# Mutations at the interface of a nanobody with the protease Prp

The surface covered by the binder lay mainly on the β-strands of Prp, a ribosomal processing cysteine protease from Bacillales. It took in residues near both ends of the target chain, together with neighbouring loops and helices, and it was rich in lysines, acidic residues and threonines. The binder was a nanobody (VHH) of 120 residues.

Target sequence: MIKVIINRANDDGVVSFKVTGHANFADHGKDIVCSAVTAVTVGTVNAIDQLCKISAHKHCEAKSGYLFYSLPADVDEETKKKAQLLIEGMIVSLRSIELSYGKFITITEKNQEV

Starting nanobody sequence: EVQLVESGGGLVQAGGSLRLSCAASGFTYSIYDMTWYRQAPGKEREWVAAINDYGGTDYADSVKGRFTISRDNSKNTVYLQMNSLKPEDTAVYYCNVDVRRTRRFADEYWGQGTQVTVSS

Backbone model:
């Protein structure tokens, strides 16, 4: 089962997101969901890097079964809006996957710890 | 306010069975996601099994085919049926739940743990 955790600030802006869990390739439903989630999440990190000029290497940690992205706080408002839109688009895509494959993915949204 | 009570631990011989329960209380909204972890002395906490709001289940490779996670939403309780127990299953077992605070947001809670000891 893939777990996606979305951390939001008090103003509803996304602060970070984390993707954990590896599907064992023996389960075909997990293989499809793993590929779709990887494409959507890694694709969004790459879009933020190329379109918003926020370095993926500095703000993304990726390893087997684990992806963590944290949006830097020190970007100008226009860049922040663009990055937020890309991340919100990512979340919409992940929710669409959840509608079809809810047994293989869990998406949880949390407020930043105060 | 939210309280988790694990029960069903104990001493059992290898090859035996135990059923763990995790009962949740003190919340206004439904439990969204339930997970069992375990921690043996001197080791890091290990993920064991999970069940989500869609009824999807997943297991660590070390327990597949021996352990079964289930939930009873009417009792706000999650169960872990542990069969064919081995000495290496000896650990403190922890219940972890995500409880919805709103339609969208959930908060994470941990139980205090229940000891499982499997003798050879």
């Amino acid at each position: 089962m893939i777990k996606v955790i979305i951390n939001r600030a008090n103003d509803d802006g996304v602060v970070s997101f984390k993707v954990t869990g590896h599907a064992n390739f023996a389960d075909h439903g997990k293989d499809i969901v793993c590929s779709a989630v990887t494409a959507v999440t890694v694709g969004t990190v790459n879009a933020i890097d190329q379109l918003c000029k926020i370095s993926a290497h500095k703000h993304c940690e990726a390893k087997s079964g684990y992806l963590f992205y944290s949006l830097p706080a020190d970007v100008d408002e226009e860049t922040k809006k663009k990055a937020q839109l890309l991340i919100e688009g990512m979340i919409v895509s992940l929710r669409s996957i959840e509608l079809s494959y809810g047994k293989f993915i869990t998406i949880t949204e949390k407020n930043q710890e105060v | 306010e939210v309280q988790l009570v694990e029960s069903g631990g104990g001493l059992v011989q290898a090859g035996g069975s135990l059923r763990l329960s995790c009962a949740a209380s003190g919340f206004t909204y439904s439990i969204y996601d339930m997970t069992w972890y375990r921690q043996a002395p001197g080791k890091e906490r290990e993920w064991v099994a999970a069940i989500n709001d869609y009824g999807g289940t997943d297991y660590a490779d070390s327990v597949k085919g021996r352990f079964t996670i289930s939930r009873d939403n009417s009792k706000n309780t999650v169960y872990l049926q542990m069969n064919s127990l081995k000495p290496e299953d000896t650990a403190v077992y922890y219940c972890n739940v995500d409880v919805r605070r709103t339609r969208r947001f959930a908060d994470e809670y941990w139980g205090q743990g229940t000891q499982v000891t499997v003798s050879s």

All structures and binding effects described here were computed, not measured. Residues are numbered sequentially along each chain, without an antibody numbering scheme. Mutations always refer to the binder, and each trial was built on and compared with the reference, meaning the best design up to that point.

## CDR2 and the charged contacts of CDR1 and CDR3

Trial 1 introduced D58S in CDR2. Binder Asp58 had formed a salt bridge with target Lys30, and it both rested against target Met1 and hydrogen-bonded to its backbone. Versus the reference, the variant was predicted to be the weaker binder. It could not be placed reliably on the target, so its contacts were unknown. Serine is short and neutral, and the loss of the carboxylate facing the lysine was a plausible cause.

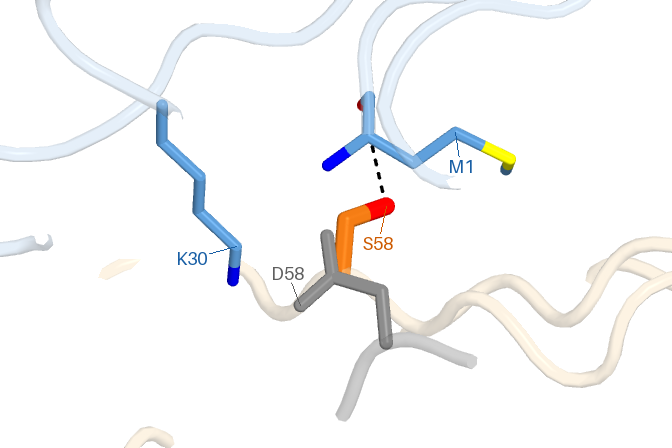
D58S is shown with target Met1 and Lys30, with the old side chain gray, the new one orange and target residues blue, as in all close-ups. The close-ups each come from a single predicted structure, whose polar contacts are dashed; the text goes by what most predictions agree on, which may be fewer bonds.

Trial 2 combined Y54K/A106R. Tyr54 of CDR2 had lain against target Glu98, Gly102 and Lys103, while Ala106 of CDR3 had made a backbone-to-backbone hydrogen bond with target Glu109. The binder bearing both mutations underperformed the reference by a wide margin in the prediction, and no dependable pose emerged. Added positive charge may have been unwelcome near target Lys103 or Lys110, but the effects of the two mutations could not be separated.

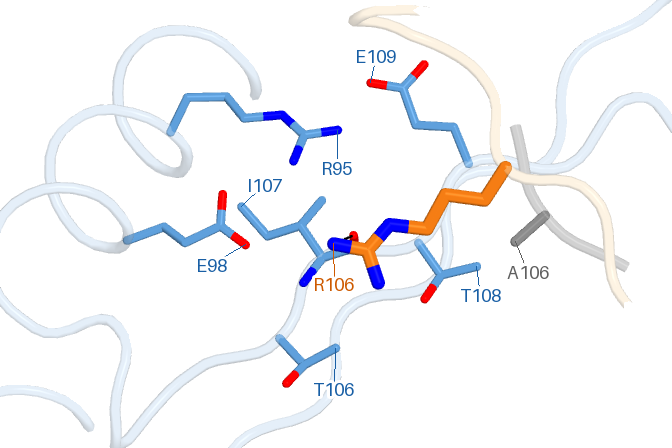
A106R is shown with target Arg95, Glu98 and the stretch from Thr106 to Glu109.

Trial 3 tested D33V/D98I. Asp33 of CDR1 had paired with target Lys3 and touched target Thr106, and Asp98 of CDR3 had formed salt bridges with target Lys3 and Lys110. Within the binder, this change decreased the predicted affinity. The variant's position on the target was uncertain. Removing both carboxylates probably left Lys3 short of a charge partner, although neither mutation could be blamed individually.

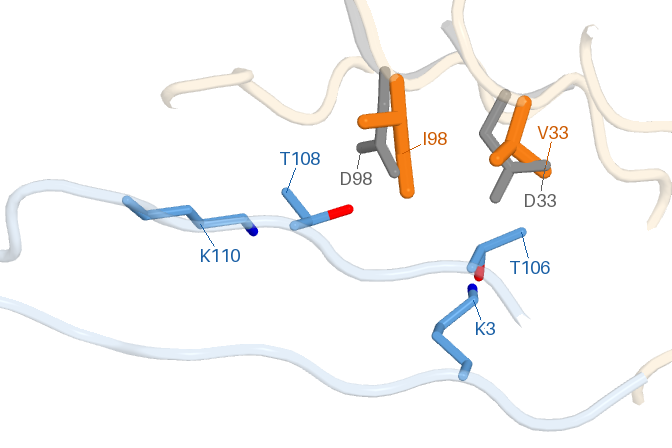
D98I and D33V are shown with target Lys3, Thr106, Thr108 and Lys110.

Trial 4 paired D33E/A106S, altering the binder aspartate beside target Lys3 and Thr106 and the alanine whose backbone bonded to target Glu109. The variant was expected to bind the target less well, and its pose was unresolved. Glutamate keeps the negative charge but holds it one carbon farther out, which may have fitted poorly. The serine could equally have contributed on this evidence.

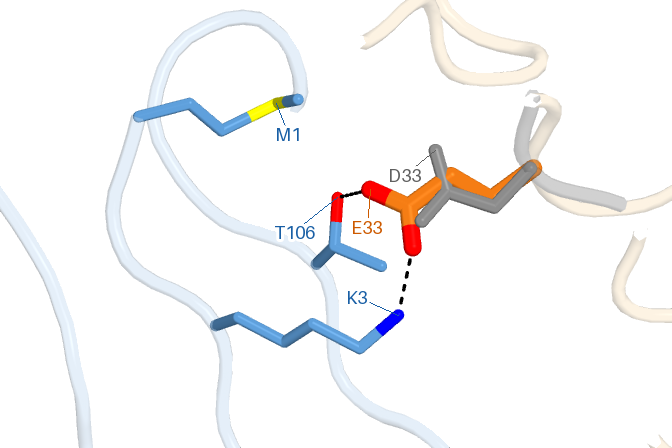
D33E is shown with target Met1, Lys3 and Thr106.

## CDR3 and the target's C-terminal strand

In trial 5 the binder was changed by F105G. The ring of its Phe105 had nestled against target Arg8, Glu109, Lys110 and Asn111. What followed was a large impairment of modelled binding, with no trustworthy placement on the target. Long charged side chains offer hydrocarbon stems on which a ring can rest. Glycine probably forfeited that packing and may also have loosened the loop.

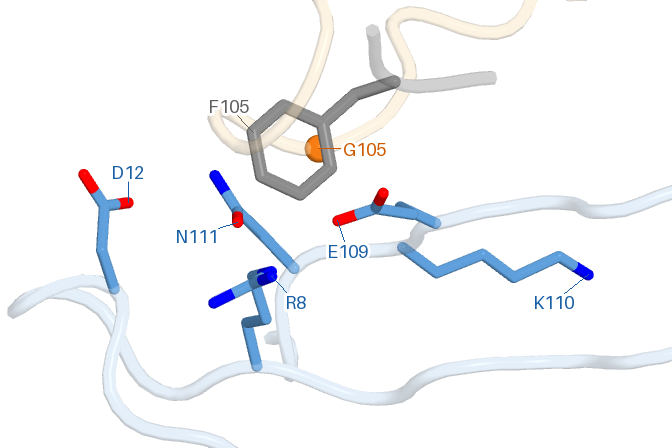
F105G is shown with target Arg8, Asp12, Glu109, Lys110 and Asn111.

Trial 6 made R101Y, replacing a CDR3 arginine that had hydrogen-bonded to target Asn111. In this binder, the mutation sharply reduced predicted binding. No reliable complex was obtained, and the arginine's modest contact hardly explained so large an effect. Loss of the positive charge, or a poor fit of the rigid ring in the loop, may have mattered more.

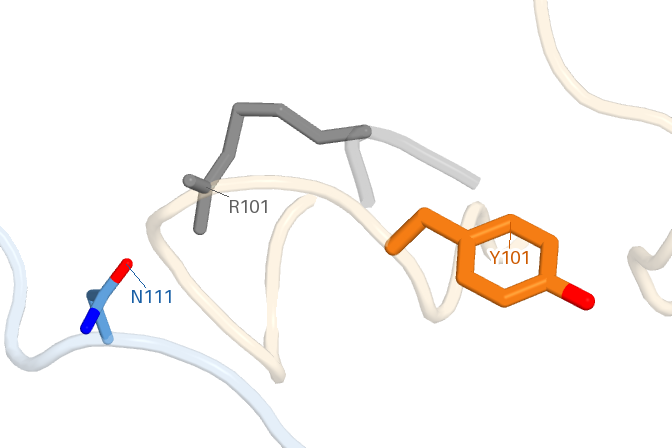
R101Y is shown with target Asn111, with the variant laid onto the earlier design's pose.

## CDR1 and CDR2 along the target's strand and loop

Trial 7 introduced Y32I in CDR1. Binder Tyr32 had leaned on target Thr106 and hydrogen-bonded to target Glu98 and the backbone of target Ile107. Versus the reference, the variant was predicted to be the stronger binder, and it became the new reference. Ile32 gave up those contacts and packed against target Thr108 instead. A compact, branched hydrocarbon may have suited the threonine's methyl group, and the tyrosine's hydrogen bonds may have offered little advantage over bonds to water.

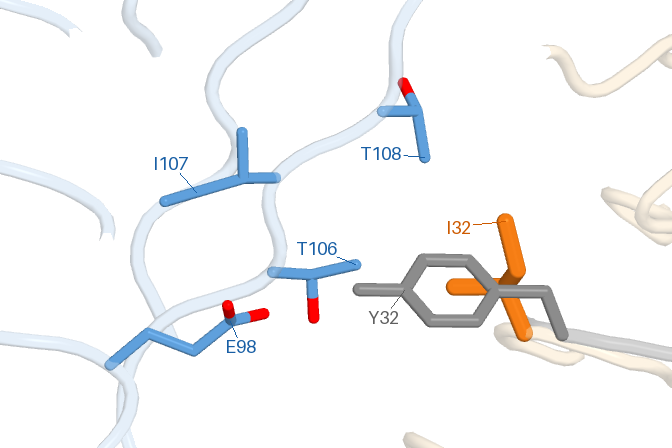
Y32I is shown with target Glu98, Thr106, Ile107 and Thr108.

Trial 8 combined N52D/G56A in CDR2. Binder Asn52 had touched target Met1 and hydrogen-bonded to target Thr106 and the backbone of target Gly102. Binder Gly56 had only grazed target Met1 and Lys103. In the prediction, the binder bearing this pair fell far below the reference and had no well-defined pose. Aspartate cannot donate a hydrogen bond to a backbone carbonyl as asparagine can, and alanine may have strained or crowded the turn. Either could have been responsible.

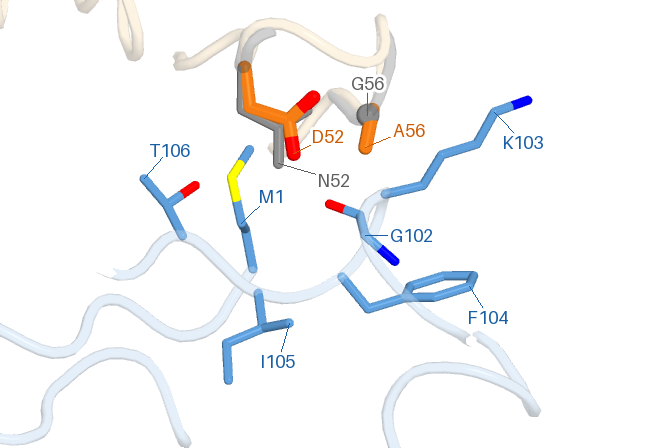
N52D and G56A are shown with target Met1 and Gly102 to Thr106, with the variant laid onto the earlier design's pose.

## CDR3 and CDR1 around target Lys110 and Lys3

Trial 9 examined A106S alone, at the CDR3 alanine whose backbone bonded to target Glu109. Within the binder, the change increased the computed affinity, and it was carried forward alongside Y32I. Ser106 kept the backbone pairing and added hydrogen bonding to target Lys110 through both its side chain and its backbone. A small hydroxyl group apparently supplied a polar partner without crowding the strand. This pointed to D33E as the likelier liability in trial 4, although that trial had used an earlier reference.

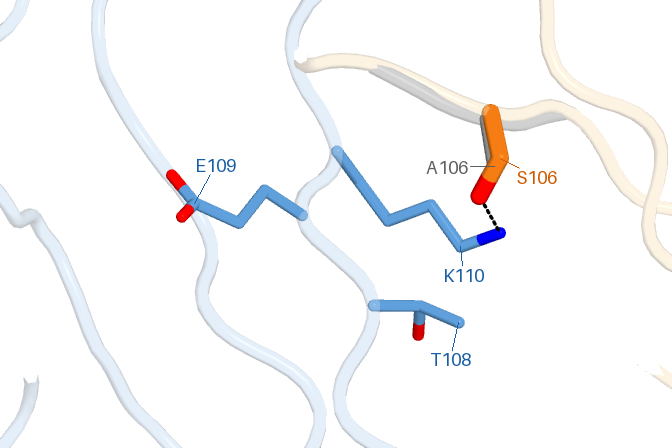
A106S is shown with target Thr108, Glu109 and Lys110.

Trial 10 reversed a charge in CDR3 with E108K. Binder Glu108 had made only marginal contact with target Lys110. The variant was expected to bind less well than the reference. The new lysine sat close to target Lys3, which suggested repulsion between like charges. Elsewhere, binder Asp33 lost contact with target Thr106 and binder Arg101 lost its hydrogen bond to target Asn111, although binder Lys64 no longer lay near the like charge of target Lys30.

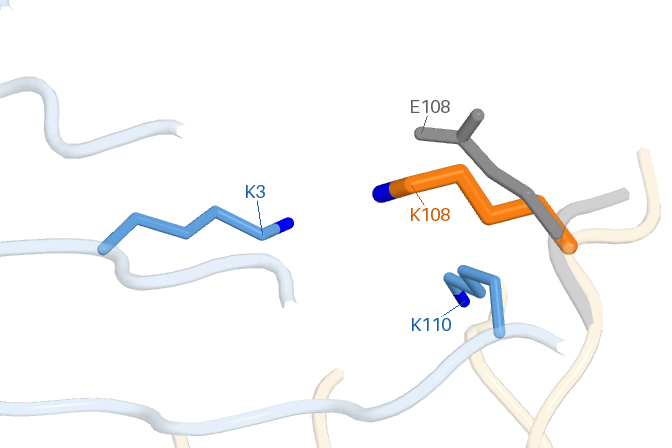
E108K is shown with target Lys3 and Lys110.

In trial 11 the binder was changed by D33L/R101K. Its Asp33 had paired with target Lys3 and touched Thr106, while its Arg101 had hydrogen-bonded to target Asn111 and, in this reference, also formed a salt bridge with target Glu113. What followed was an enhancement of predicted binding, and both mutations were retained.

Leu33 packed against target Lys3 and Thr106, whereas Lys101 had no persistent target contact. Binder Asp98 gained packing on target Thr108, binder Arg104 stopped packing on target Glu109, and binder Ser106 lost its hydrogen bonds to target Lys110. Leucine may have covered the lysine's stem while Asp98, absent from the valine variant of trial 3, still balanced its charge. Lysine at binder position 101 kept the charge and flexibility that tyrosine had lacked. Neither mutation was tested alone, so the gain belonged to the pair.

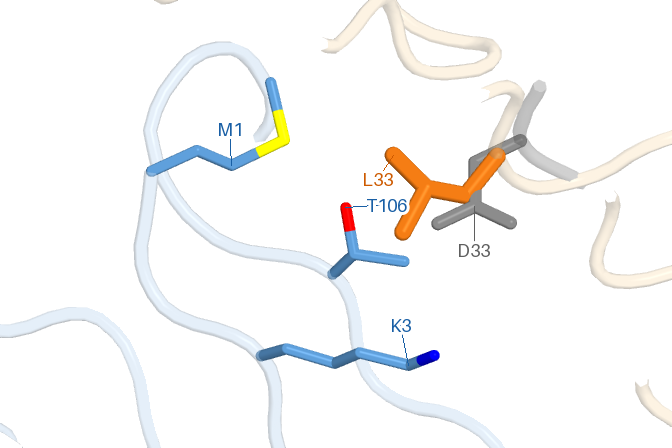
D33L is shown with target Met1, Lys3 and Thr106.

## CDR2 between target Met1 and Lys103

Trial 12 made G56I, at the binder glycine that had lightly brushed target Met1 and Lys103. In this binder, the mutation greatly reduced modelled binding. Ile56 packed against target Met1, Lys103 and Phe104, and new contacts appeared elsewhere, including a salt bridge from binder Glu44 to target Lys63. However, binder Ile32 lost target Thr108, binder Leu33 lost target Thr106, and binder Asn52 exchanged its backbone partner from target Gly102 to Lys103. The added bulk seemed to have shifted the binder out of a better fit, an interpretation also compatible with the G56A-containing variant of trial 8.

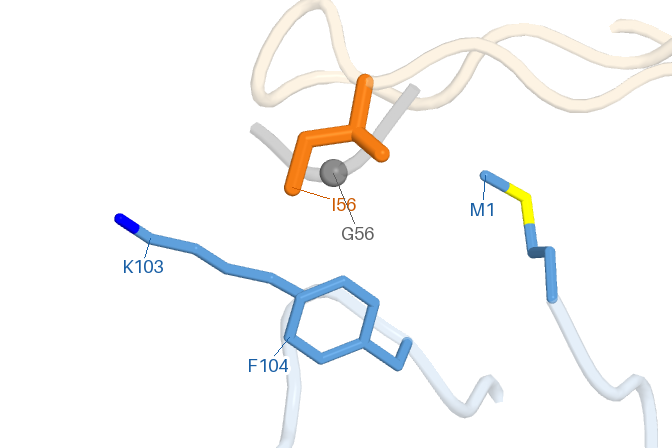
G56I is shown with target Met1, Lys103 and Phe104.

Trial 13 introduced Y54A, removing the binder ring that had rested on target Glu98, Gly102 and Lys103. Versus the reference, the variant was predicted to be about as good a binder, and it was not adopted. Ala54 still touched Gly102 and Lys103 but no longer reached Glu98, and binder Asn52 lost a hydrogen bond to the backbone of target Ile105. The ring apparently added little net benefit.

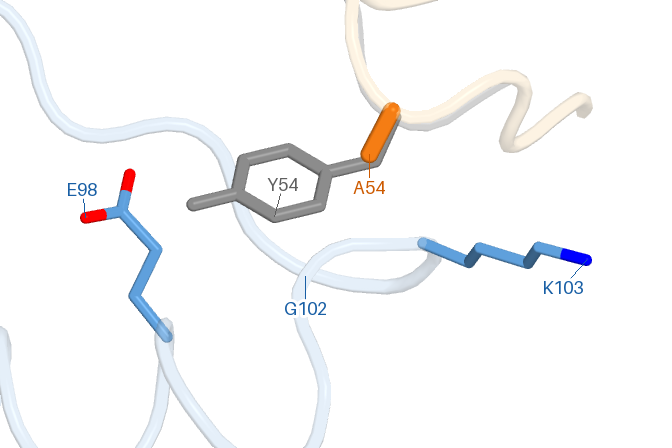
Y54A is shown with target Glu98, Gly102 and Lys103.

Trial 14 tested D58Y, at the binder aspartate that engaged target Met1 and Lys30. The binder bearing it greatly underperformed the reference in the prediction, and its placement was unreliable. Both serine and tyrosine removed the carboxylate, supporting a role for the salt bridge. The large ring may additionally have crowded the site.

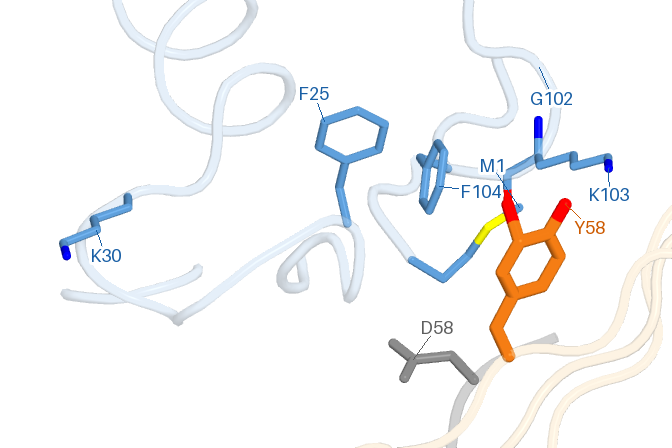
D58Y is shown with target Met1, Phe25, Lys30, Gly102, Lys103 and Phe104.

Trial 15 made G55D, at a binder glycine that had scarcely reached target Lys103. Within the binder, the change left the computed affinity essentially unaltered, and the reference was kept. Asp55 formed no lasting contact with the target. It probably faced solvent, where its charge gained little from the lysine.

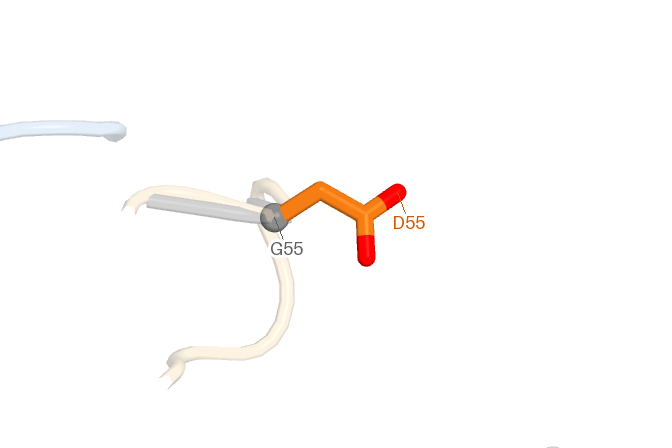
G55D is shown with no target residue close enough to be drawn.

Trial 16 introduced Y54Q, again replacing the binder tyrosine beside target Glu98, Gly102 and Lys103. The variant was expected to bind about as well as the reference and was not carried forward. Like alanine, Gln54 touched only Gly102 and Lys103, and binder Asn52 again lost its bond to the backbone of target Ile105. The position seemed tolerant of neutral side chains of different sizes, although this did not settle which mutation had caused the decline in trial 2.

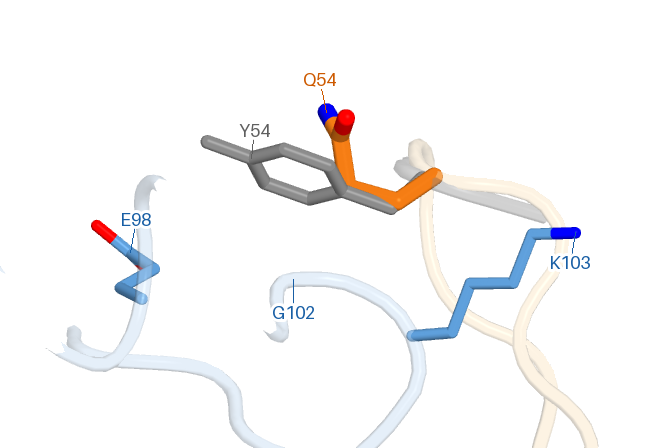
Y54Q is shown with target Glu98, Gly102 and Lys103.

## The resulting interface

The best design was that of trial 11, which carried Y32I/D33L/R101K/A106S. It was predicted to bind far better than the starting nanobody, and its interface was modelled with confidence.

Final nanobody sequence: EVQLVESGGGLVQAGGSLRLSCAASGFTYSIILMTWYRQAPGKEREWVAAINDYGGTDYADSVKGRFTISRDNSKNTVYLQMNSLKPEDTAVYYCNVDVRKTRRFSDEYWGQGTQVTVSS

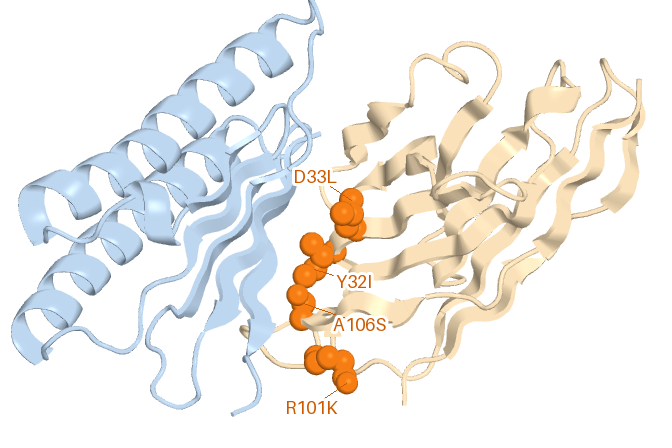
The whole final complex is shown with the target pale blue, the binder pale orange and the side chains that differ from the start as orange spheres.

The predictions favored aliphatic packing from CDR1, with binder Ile32 on target Thr108 and binder Leu33, introduced together with Lys101, on target Lys3 and Thr106. They also favored acidic partners for the target's lysines. In the final model, binder Asp58 paired with Lys30, binder Asp98 with Lys3, and binder Glu108 with Lys3 and Lys110.

In CDR3, the preferred arrangement kept the Phe105 ring against target Arg8 and Glu109 to Asn111, a small serine at position 106 with its backbone bonded to target Glu109, and a flexible basic residue at 101. Binder Arg104 paired with target Asp12 but was never varied. In CDR2, the predictions favored retaining the hydrogen-bonding Asn52 and the small Gly56, while position 54 accepted alanine or glutamine and position 55 accepted aspartate.

The changes to avoid, by these predictions, were replacing binder Asp58, stripping the ring from Phe105, placing tyrosine at 101, adding bulk at 56, and bringing a positive charge close to target Lys3.